The binder covered a pocket lined with aromatic side chains, together with its rim, on a nuclear transport factor 2 family protein from Bacteroidota. Strands and helices of the target formed this surface, with glutamates set among the hydrophobic residues.

Target sequence: MTDNEIKEQLDGMLTMVHNGEILEAIDKYYHDELVTQEGVNGEPLVGGKKAYLEGYKEFLENMSRVTTFKGTPGLTGVNVSTIGWELDFDNKLPQWGTVNFNELAVQEWKDGKIYRETYFYKPE

Starting binder, a three-helix miniprotein of 63 residues: FGTSRMLKIMRLVKRIKRELGVEPSEVGKEAKRLFQSSAGMTDKEFEEAIEEFFEKVKKAKEQ

Predicted starting complex, target first:
């Protein structure tokens, strides 16, 4: 995929996420054989999009409210993209309080879909 | 957006309540710190940190 084709796909995906269509966006834009990884030291999780969606449903069910879930596209290149995520939410374990969280996600594209996604967030 | 490690921490807090009778309010801040410190860990190190956390709470409860 070209740089411009990836930008168009990301804009479509982020529009859906910002409208609250999070699971639908994952289903539309992510590859069936999706691989995810926590930083460079995590193991690739190879359960595909289906497993990712199941985990995401559980994650969303644990939240009492989400005040921010915003992705800002970063650099794009041939078959690669980045998104800066900002997330503010309360979970159903209220002693955790409001979680404010920032993450850099790096995507690799295959067959017009996000095939690999790696997450980077700061310690502490 | 990556959810895997945050979800495992949520499950840890639920397990602590279910198995040890300790309320989430008593461990939530420490559980949040575990999540925040996990960014550089391997998955093995993270799983070990989860079990270490559980065992510390269990030992404190037995006192």
């Amino acid at each position: 995929m070209t740089d411009n084709e990836i930008k168009e796909q990301l804009d479509g995906m982020l529009t859906m996420v910002h409208n609250g269509e999070i699971l639908e966006a994952i289903d539309k834009y992510y590859h069936d054989e999706l691989v995810t990884q926590e930083g460079v030291n995590g193991e690739p999780l190879v359960g595909g999009k289906k497993a990712y969606l199941e985990g995401y449903k559980e994650f969303l069910e644990n939240m009492s409210r989400v005040t921010t879930f915003k992705g800002t596209p970063g650099l794009t290149g041939v078959n690669v993209s980045t998104i800066g995520w900002e997330l503010d939410f309360d979970n159903k374990l209220p002693q955790w309080g409001t979680v404010n969280f920032n993450e850099l996600a790096v995507q690799e594209w295959k067959d017009g879909k996000i095939y690999r996604e790696t997450y980077f967030y700061k310690p502490e | 957006f990556g959810t895997s490690r945050m979800l495992k921490i949520m499950r840890l807090v639920k397990r602590i309540k279910r198995e040890l009778g300790v309320e989430p309010s008593e461990v939530g801040k420490e559980a949040k710190r575990l999540f925040q410190s996990s960014a550089g860990m391997t998955d093995k190190e993270f799983e070990e940190a989860i079990e270490e956390f559980f065992e510390k709470v269990k030992k404190a409860k037995e006192q």

All structures and effects on binding described here came from computation, with no measurement behind them.

At the start, binder F1 lay among target F69, W85, L87 and F101. The binder's first helix ran along target Y56, E58, F59 and N62, and its second passed target W96 and Y121. Each variant was made from and compared with the parent sequence, meaning the best design up to that point.

A31S left predicted binding essentially unchanged. In the binder's second helix, alanine had only grazed target W96, whereas the serine hydroxyl formed a hydrogen bond to it. Binder K14 also traded its hydrogen bond to target N62 for a salt bridge with target E58. The new bonds brought no net benefit, and the starting design remained the parent sequence.

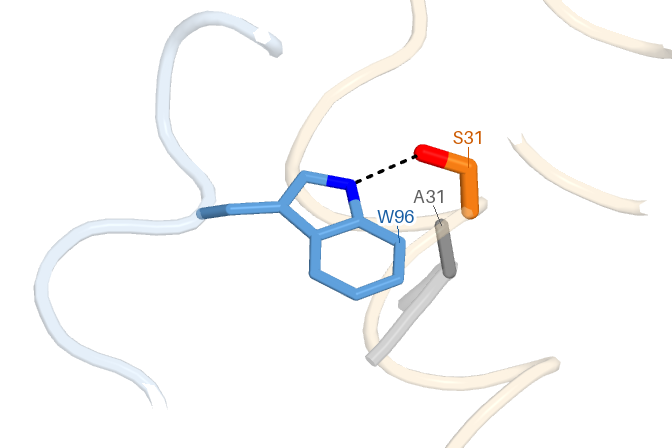
A31S beside target W96, with the old side chain in gray, the new one in orange and the target in blue. Each close-up shows one of several predicted models, with close polar atoms joined by dashes; the text counts only contacts that most of the models share.

G2S+M6V+A31S gave a predicted gain. In the binder's N-terminal loop, S2 kept the backbone hydrogen bond to target E103, added a hydrogen bond to target E38 and rested against target Y119. A small hydroxyl donor is a natural partner for a carboxylate. In the first helix, V6 retained target F59 but lacked methionine's reach to F89 and W96, while binder S31 again bonded to target W96. Since A31S alone had been neutral, the gain probably required at least one of the other mutations. All three were carried forward.

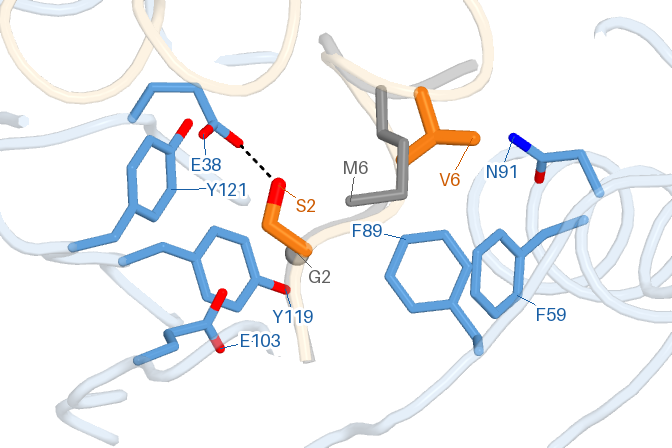
G2S and M6V with target residues including E38, F59, F89, E103 and Y119.

A further predicted gain came with F1M+A39L+G40R+K61A. Binder M1 kept the pocket contacts of phenylalanine, reached target F69 and added a backbone hydrogen bond to target E117, perhaps because a flexible chain settled more easily among the rings. In the second helix, L39 lay against target F101 and Y121, where alanine had met Y121 and P123. Binder R40 leaned on target E124, whereas glycine had only brushed P123. Position 61, in the third helix, had no lasting contact either way. No mutation could be credited individually, and all four entered the parent sequence.

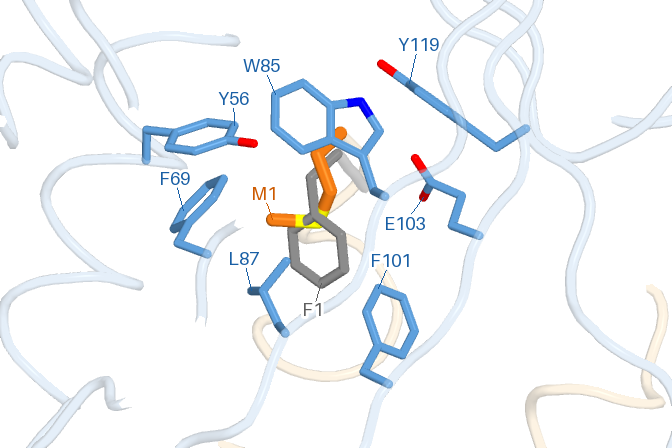
F1M among target Y56, F69, W85, L87 and F101.

S4E+L7Q+F35H produced a large predicted loss. The variant could not be placed reliably, so only the old contacts offered clues. Binder L7 had covered target G55, E58 and F59, binder F35 had sat against target W96, V99 and F101, and binder S4 had skimmed target E38. Making hydrophobic contacts polar and bringing an acid near another acid were both plausible costs.

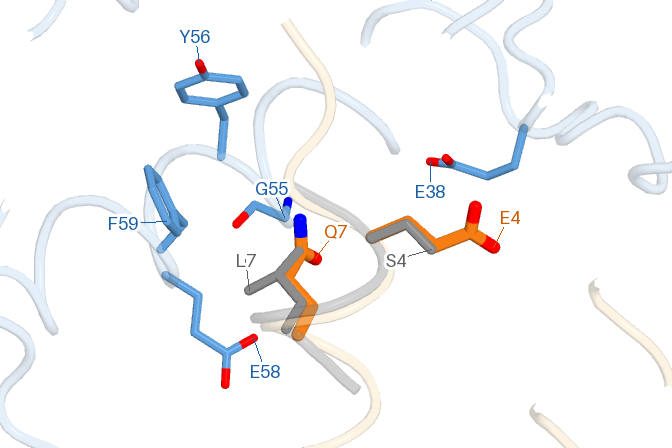
L7Q and S4E with target E38, G55, Y56, E58 and F59.

With S2R+T3I+S25E+S31M, the predicted loss was again large, and no dependable bound arrangement emerged. In the parent sequence, S2 had hydrogen-bonded to target E38 and Y121, T3 had touched target Y56 and F59, S25 had met target P94, and S31 had bonded to target W96. Each small hydroxyl side chain became something bulkier, so crowding or lost hydrogen bonds may have been responsible.

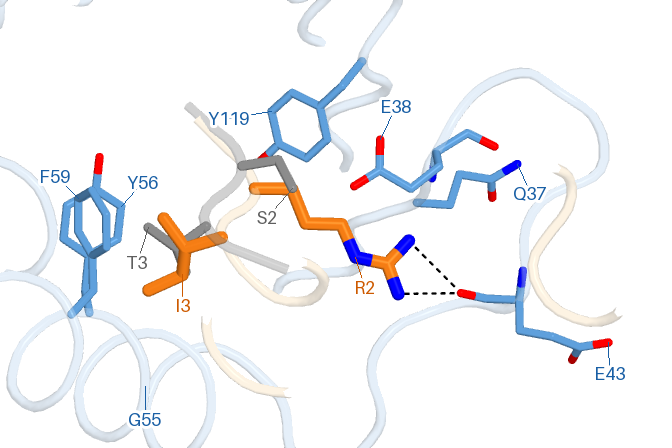
S2R and T3I near target E38, Y56, F59 and Y119.

M10L made no appreciable difference to the prediction. From the binder's first helix, leucine touched target E58, N62 and L93 just as methionine had, consistent with an exchange between hydrophobic residues of similar size. The parent sequence kept M10.

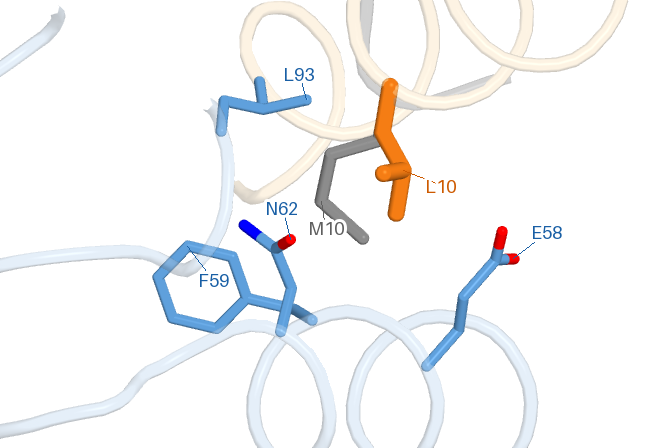
M10L beside target E58, F59, N62 and L93.

R11N+G28S+S31D+D43S led to a large predicted loss, with the binder's position left uncertain. Asparagine could not reproduce the salt bridge from binder R11 to target E58. Binder G28, through its backbone, and S31 had both hydrogen-bonded to target W96, where added bulk or charge may have fitted poorly. In the third helix, D43 had touched target E38 and bonded to the backbone of target E43. Any of these changes could have mattered.

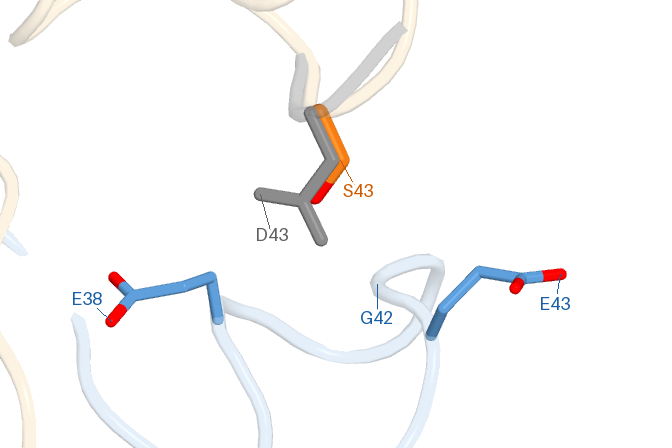
D43S, superimposed on the parent sequence's pose, with target E38, G42 and E43.

S2L+K32I+F35M also ended in a large predicted loss and yielded no trustworthy complex. Leucine had no hydroxyl to replace the bonds from binder S2 to target E38 and Y121. In the second helix, K32 had lain along target W96 and bonded to its backbone, and F35 had set a ring against target W96, V99 and F101. Greasy replacements apparently could not stand in for this mix of polar and aromatic contacts.

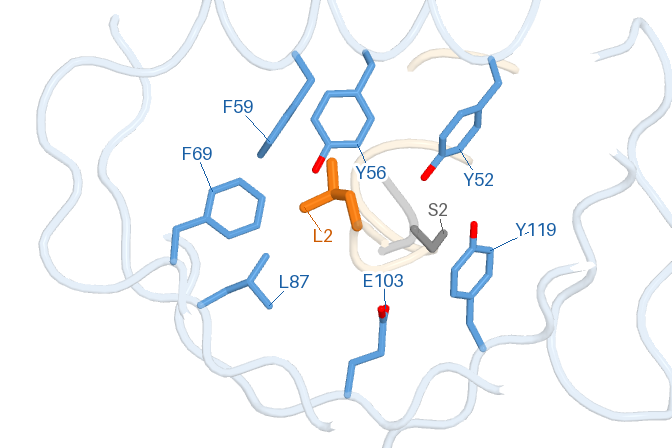
S2L with target Y52, Y56, F59, E103 and Y119.

For S4Y+V6M+R11W+K32E, the result was a large predicted loss. Binder Y4 found target L45, and M6 extended beyond target F59 to F89, W96 and V99. However, W11 made a hydrogen bond to target E58 in place of the salt bridge, and E32 still touched target W96 but no longer bonded to its backbone. Binder M1 also lost its backbone bond to target Y56. The extra packing seemed insufficient to offset these polar losses.

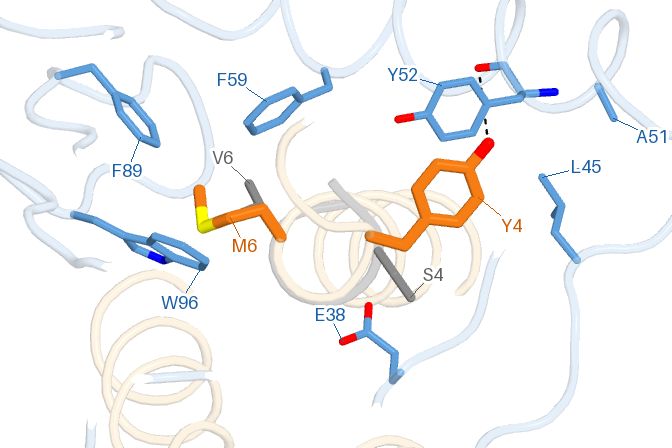
V6M and S4Y with target E38, L45, F59, F89 and W96.

A large predicted loss followed L7E+M10Y+R11K+S31M as well. Binder Y10 hydrogen-bonded to target N91 and lay against F59, N62 and W96, but binder E7 held only target G55, and K11 had no stable partner. Binder M31 touched target W96 without serine's hydrogen bond. The binder shifted, and its M1 left target F59 and F69 for V17, I26 and Y30. An acid near target E58, together with the missing salt bridge, may have displaced the first helix.

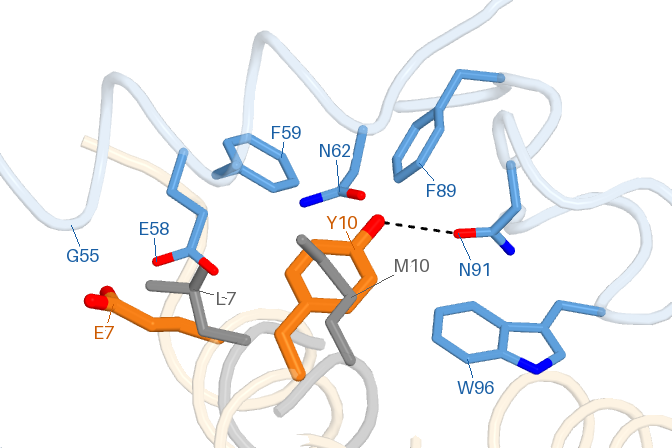
M10Y and L7E with target G55, E58, F59, N62, N91 and W96.

S2V+V13I+S31M incurred a large predicted loss. Binder V2 gave up serine's bonds to target E38, E103 and Y121 and sat against Y56 and L87, which had been partners of binder M1. M1 in turn moved toward target M13, V17 and I26. Binder I13 only grazed target L93, where valine had made firm contact, and M31 rested on target W96. A hydrophobic residue at position 2 may have drawn the N-terminus out of register in the pocket.

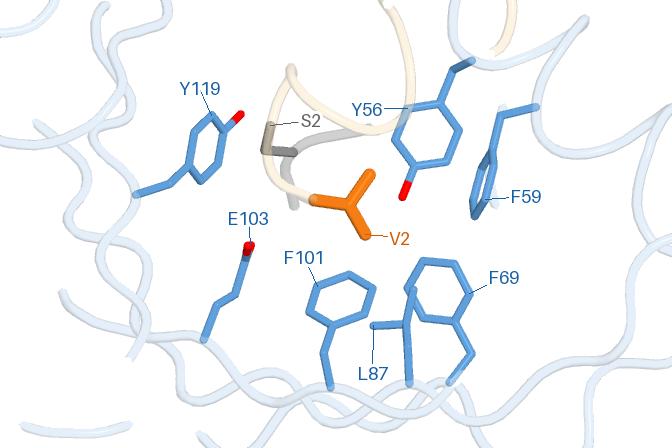
S2V among target Y56, L87, E103 and Y119.

I9V+R11E+V13A+D43K showed a large predicted loss, and its placement could not be resolved. The mutations shortened binder I9 and V13, which had touched target W96 and L93, respectively. They also reversed the charges of binder R11, the partner of target E58, and D43, which had bonded to the backbone of target E43. Repulsion between binder E11 and target E58 was a reasonable suspect, though it was not isolated.

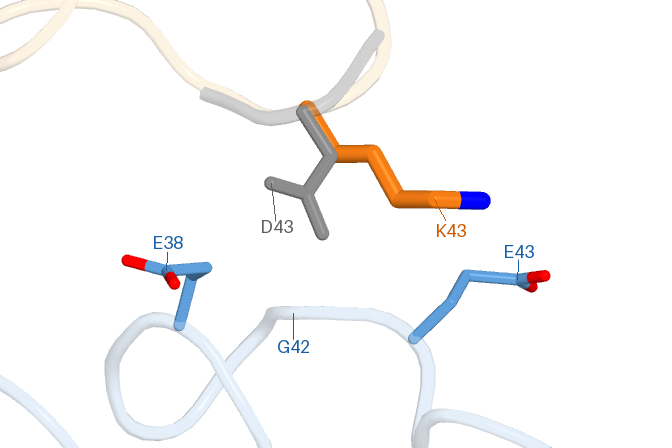
D43K, overlaid on the parent sequence's pose, with target E38, G42 and E43.

S31M alone was neutral in the prediction and was not kept. Methionine exchanged the hydrogen bond to target W96 for contact with target P94, and binder V9's position, still isoleucine here, also met P94, as did binder V13. The serine bond therefore looked dispensable, and the earlier losses involving S31M probably depended on the accompanying mutations.

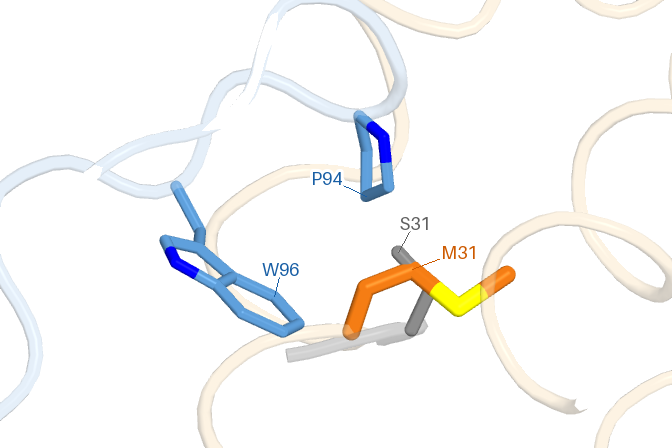
S31M with target P94 and W96.

L39I caused a predicted loss. Leucine in the binder's second helix had spanned target F101 and Y121, but isoleucine reached only Y121. Because these side chains are isomers, the difference pointed to shape: branching next to the backbone probably kept isoleucine from filling the same space. L39 stayed.

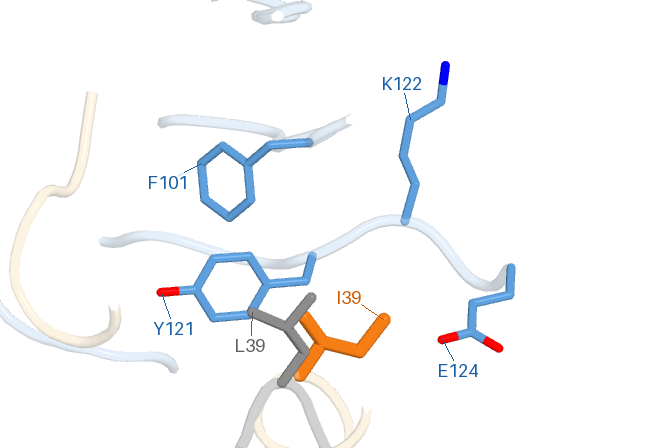
L39I with target F101, Y121, K122 and E124.

I9V brought a predicted gain and joined the parent sequence. The shorter side chain in the first helix still touched target W96. Binder V6 picked up target F89, while binder K29 lost a backbone bond to target Q95. Removing a little bulk may have let the helix settle more closely, although the contacts at position 9 did not themselves explain the gain.

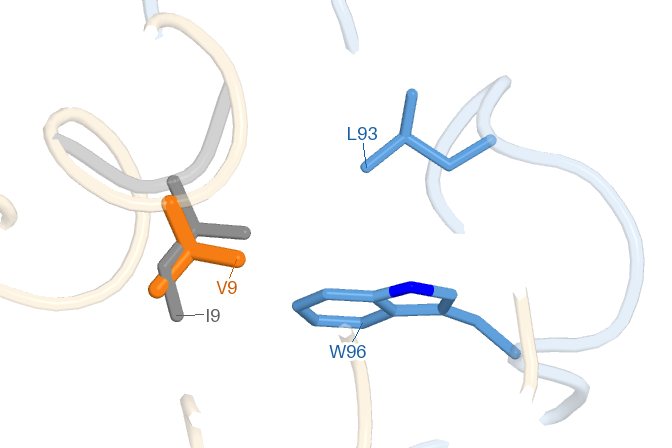
I9V beside target L93 and W96.

M1F+R5H+V6N+S31D registered a large predicted loss, with no credible bound structure. Binder M1 had filled the pocket, R5 had leaned on target E38, V6 had met target F59, F89 and W96, and S31 had bonded to target W96. Phenylalanine had occupied position 1 in earlier parent sequences, so suspicion fell more on the other mutations, particularly a polar asparagine and a charged aspartate facing aromatic rings.

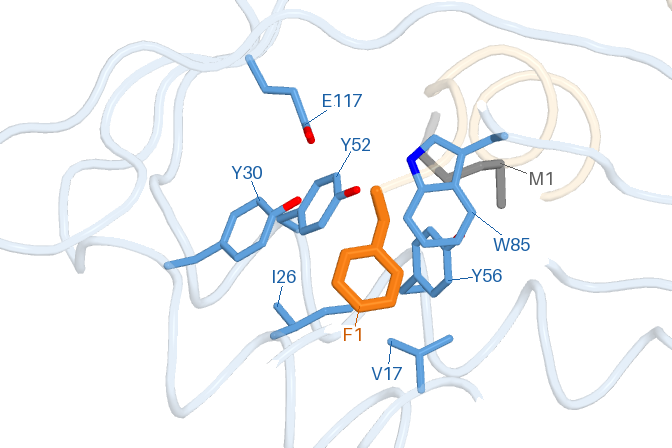
M1F among target V17, I26, Y30, Y52, Y56, W85 and E117.

M10L, now on the parent sequence carrying V9, gave a predicted gain and was retained. Methionine had touched target N62 and L93, whereas leucine lay against N62, N91 and W96. The same mutation had been neutral next to binder I9, which suggested that the smaller neighbor gave leucine access to the target tryptophan.

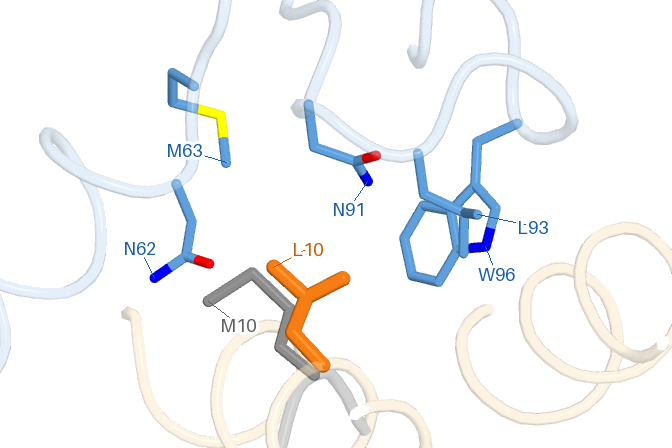
M10L with target N62, M63, N91, L93 and W96.

R40K produced neither a predicted gain nor a loss. Both long, positively charged side chains rested against target E124 from the binder's second helix, so they appeared interchangeable there. The parent sequence kept R40.

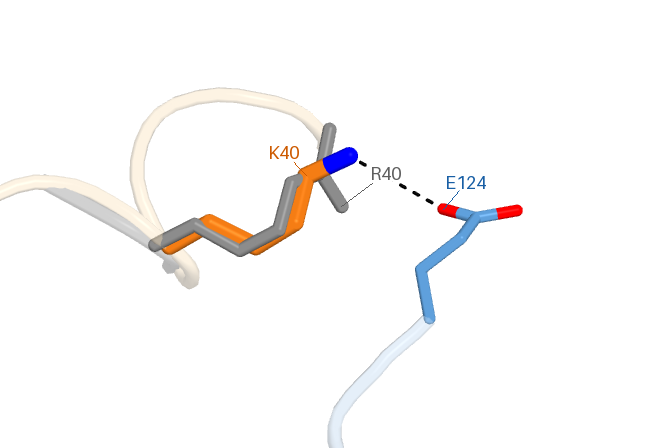
R40K beside target E124.

The best design overall carried F1M+G2S+M6V+I9V+M10L+A31S+A39L+G40R+K61A. It showed a large predicted gain over the start, and its interface was modelled with confidence.

Final sequence: MSTSRVLKVLRLVKRIKRELGVEPSEVGKESKRLFQSSLRMTDKEFEEAIEEFFEKVKKAAEQ

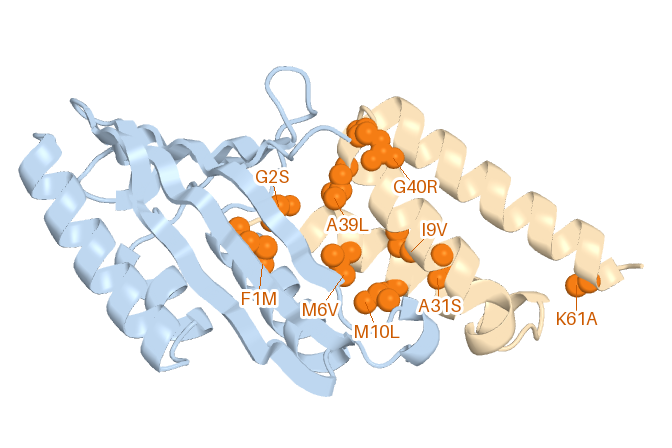
The whole final complex, with the target in pale blue, the binder in pale orange and side chains that differ from the start as orange spheres.

Taken together, the predictions favored a hydrophobic residue at binder position 1, methionine in the best design, filling the aromatic pocket while its backbone bonded to target Y52, Y56 and E117. Next to it they favored a small residue such as serine, bonded to target E38 and E103. Along the first helix, the preferred arrangement set V6 and L7 against target F59, paired V9 with L10 against target W96, and placed R11 opposite target E58. On the second helix, G28, K32 and F35 held target W96, and L39 bridged target F101 and Y121. Position 31 accepted alanine, serine or methionine, and position 40 either arginine or lysine.

The clearest single thing to avoid was isoleucine at binder position 39. The predictions also disfavored variants with arginine, leucine or valine at position 2, polar residues at 6 or 7, aspartate at 31, or replacements for R11, K32, F35 or D43, although those mutations were only seen in combinations. On this target they favored hydrophobic side chains of fitting shape, with the N-terminal hydrogen bonds and the salt bridge intact, over added bulk.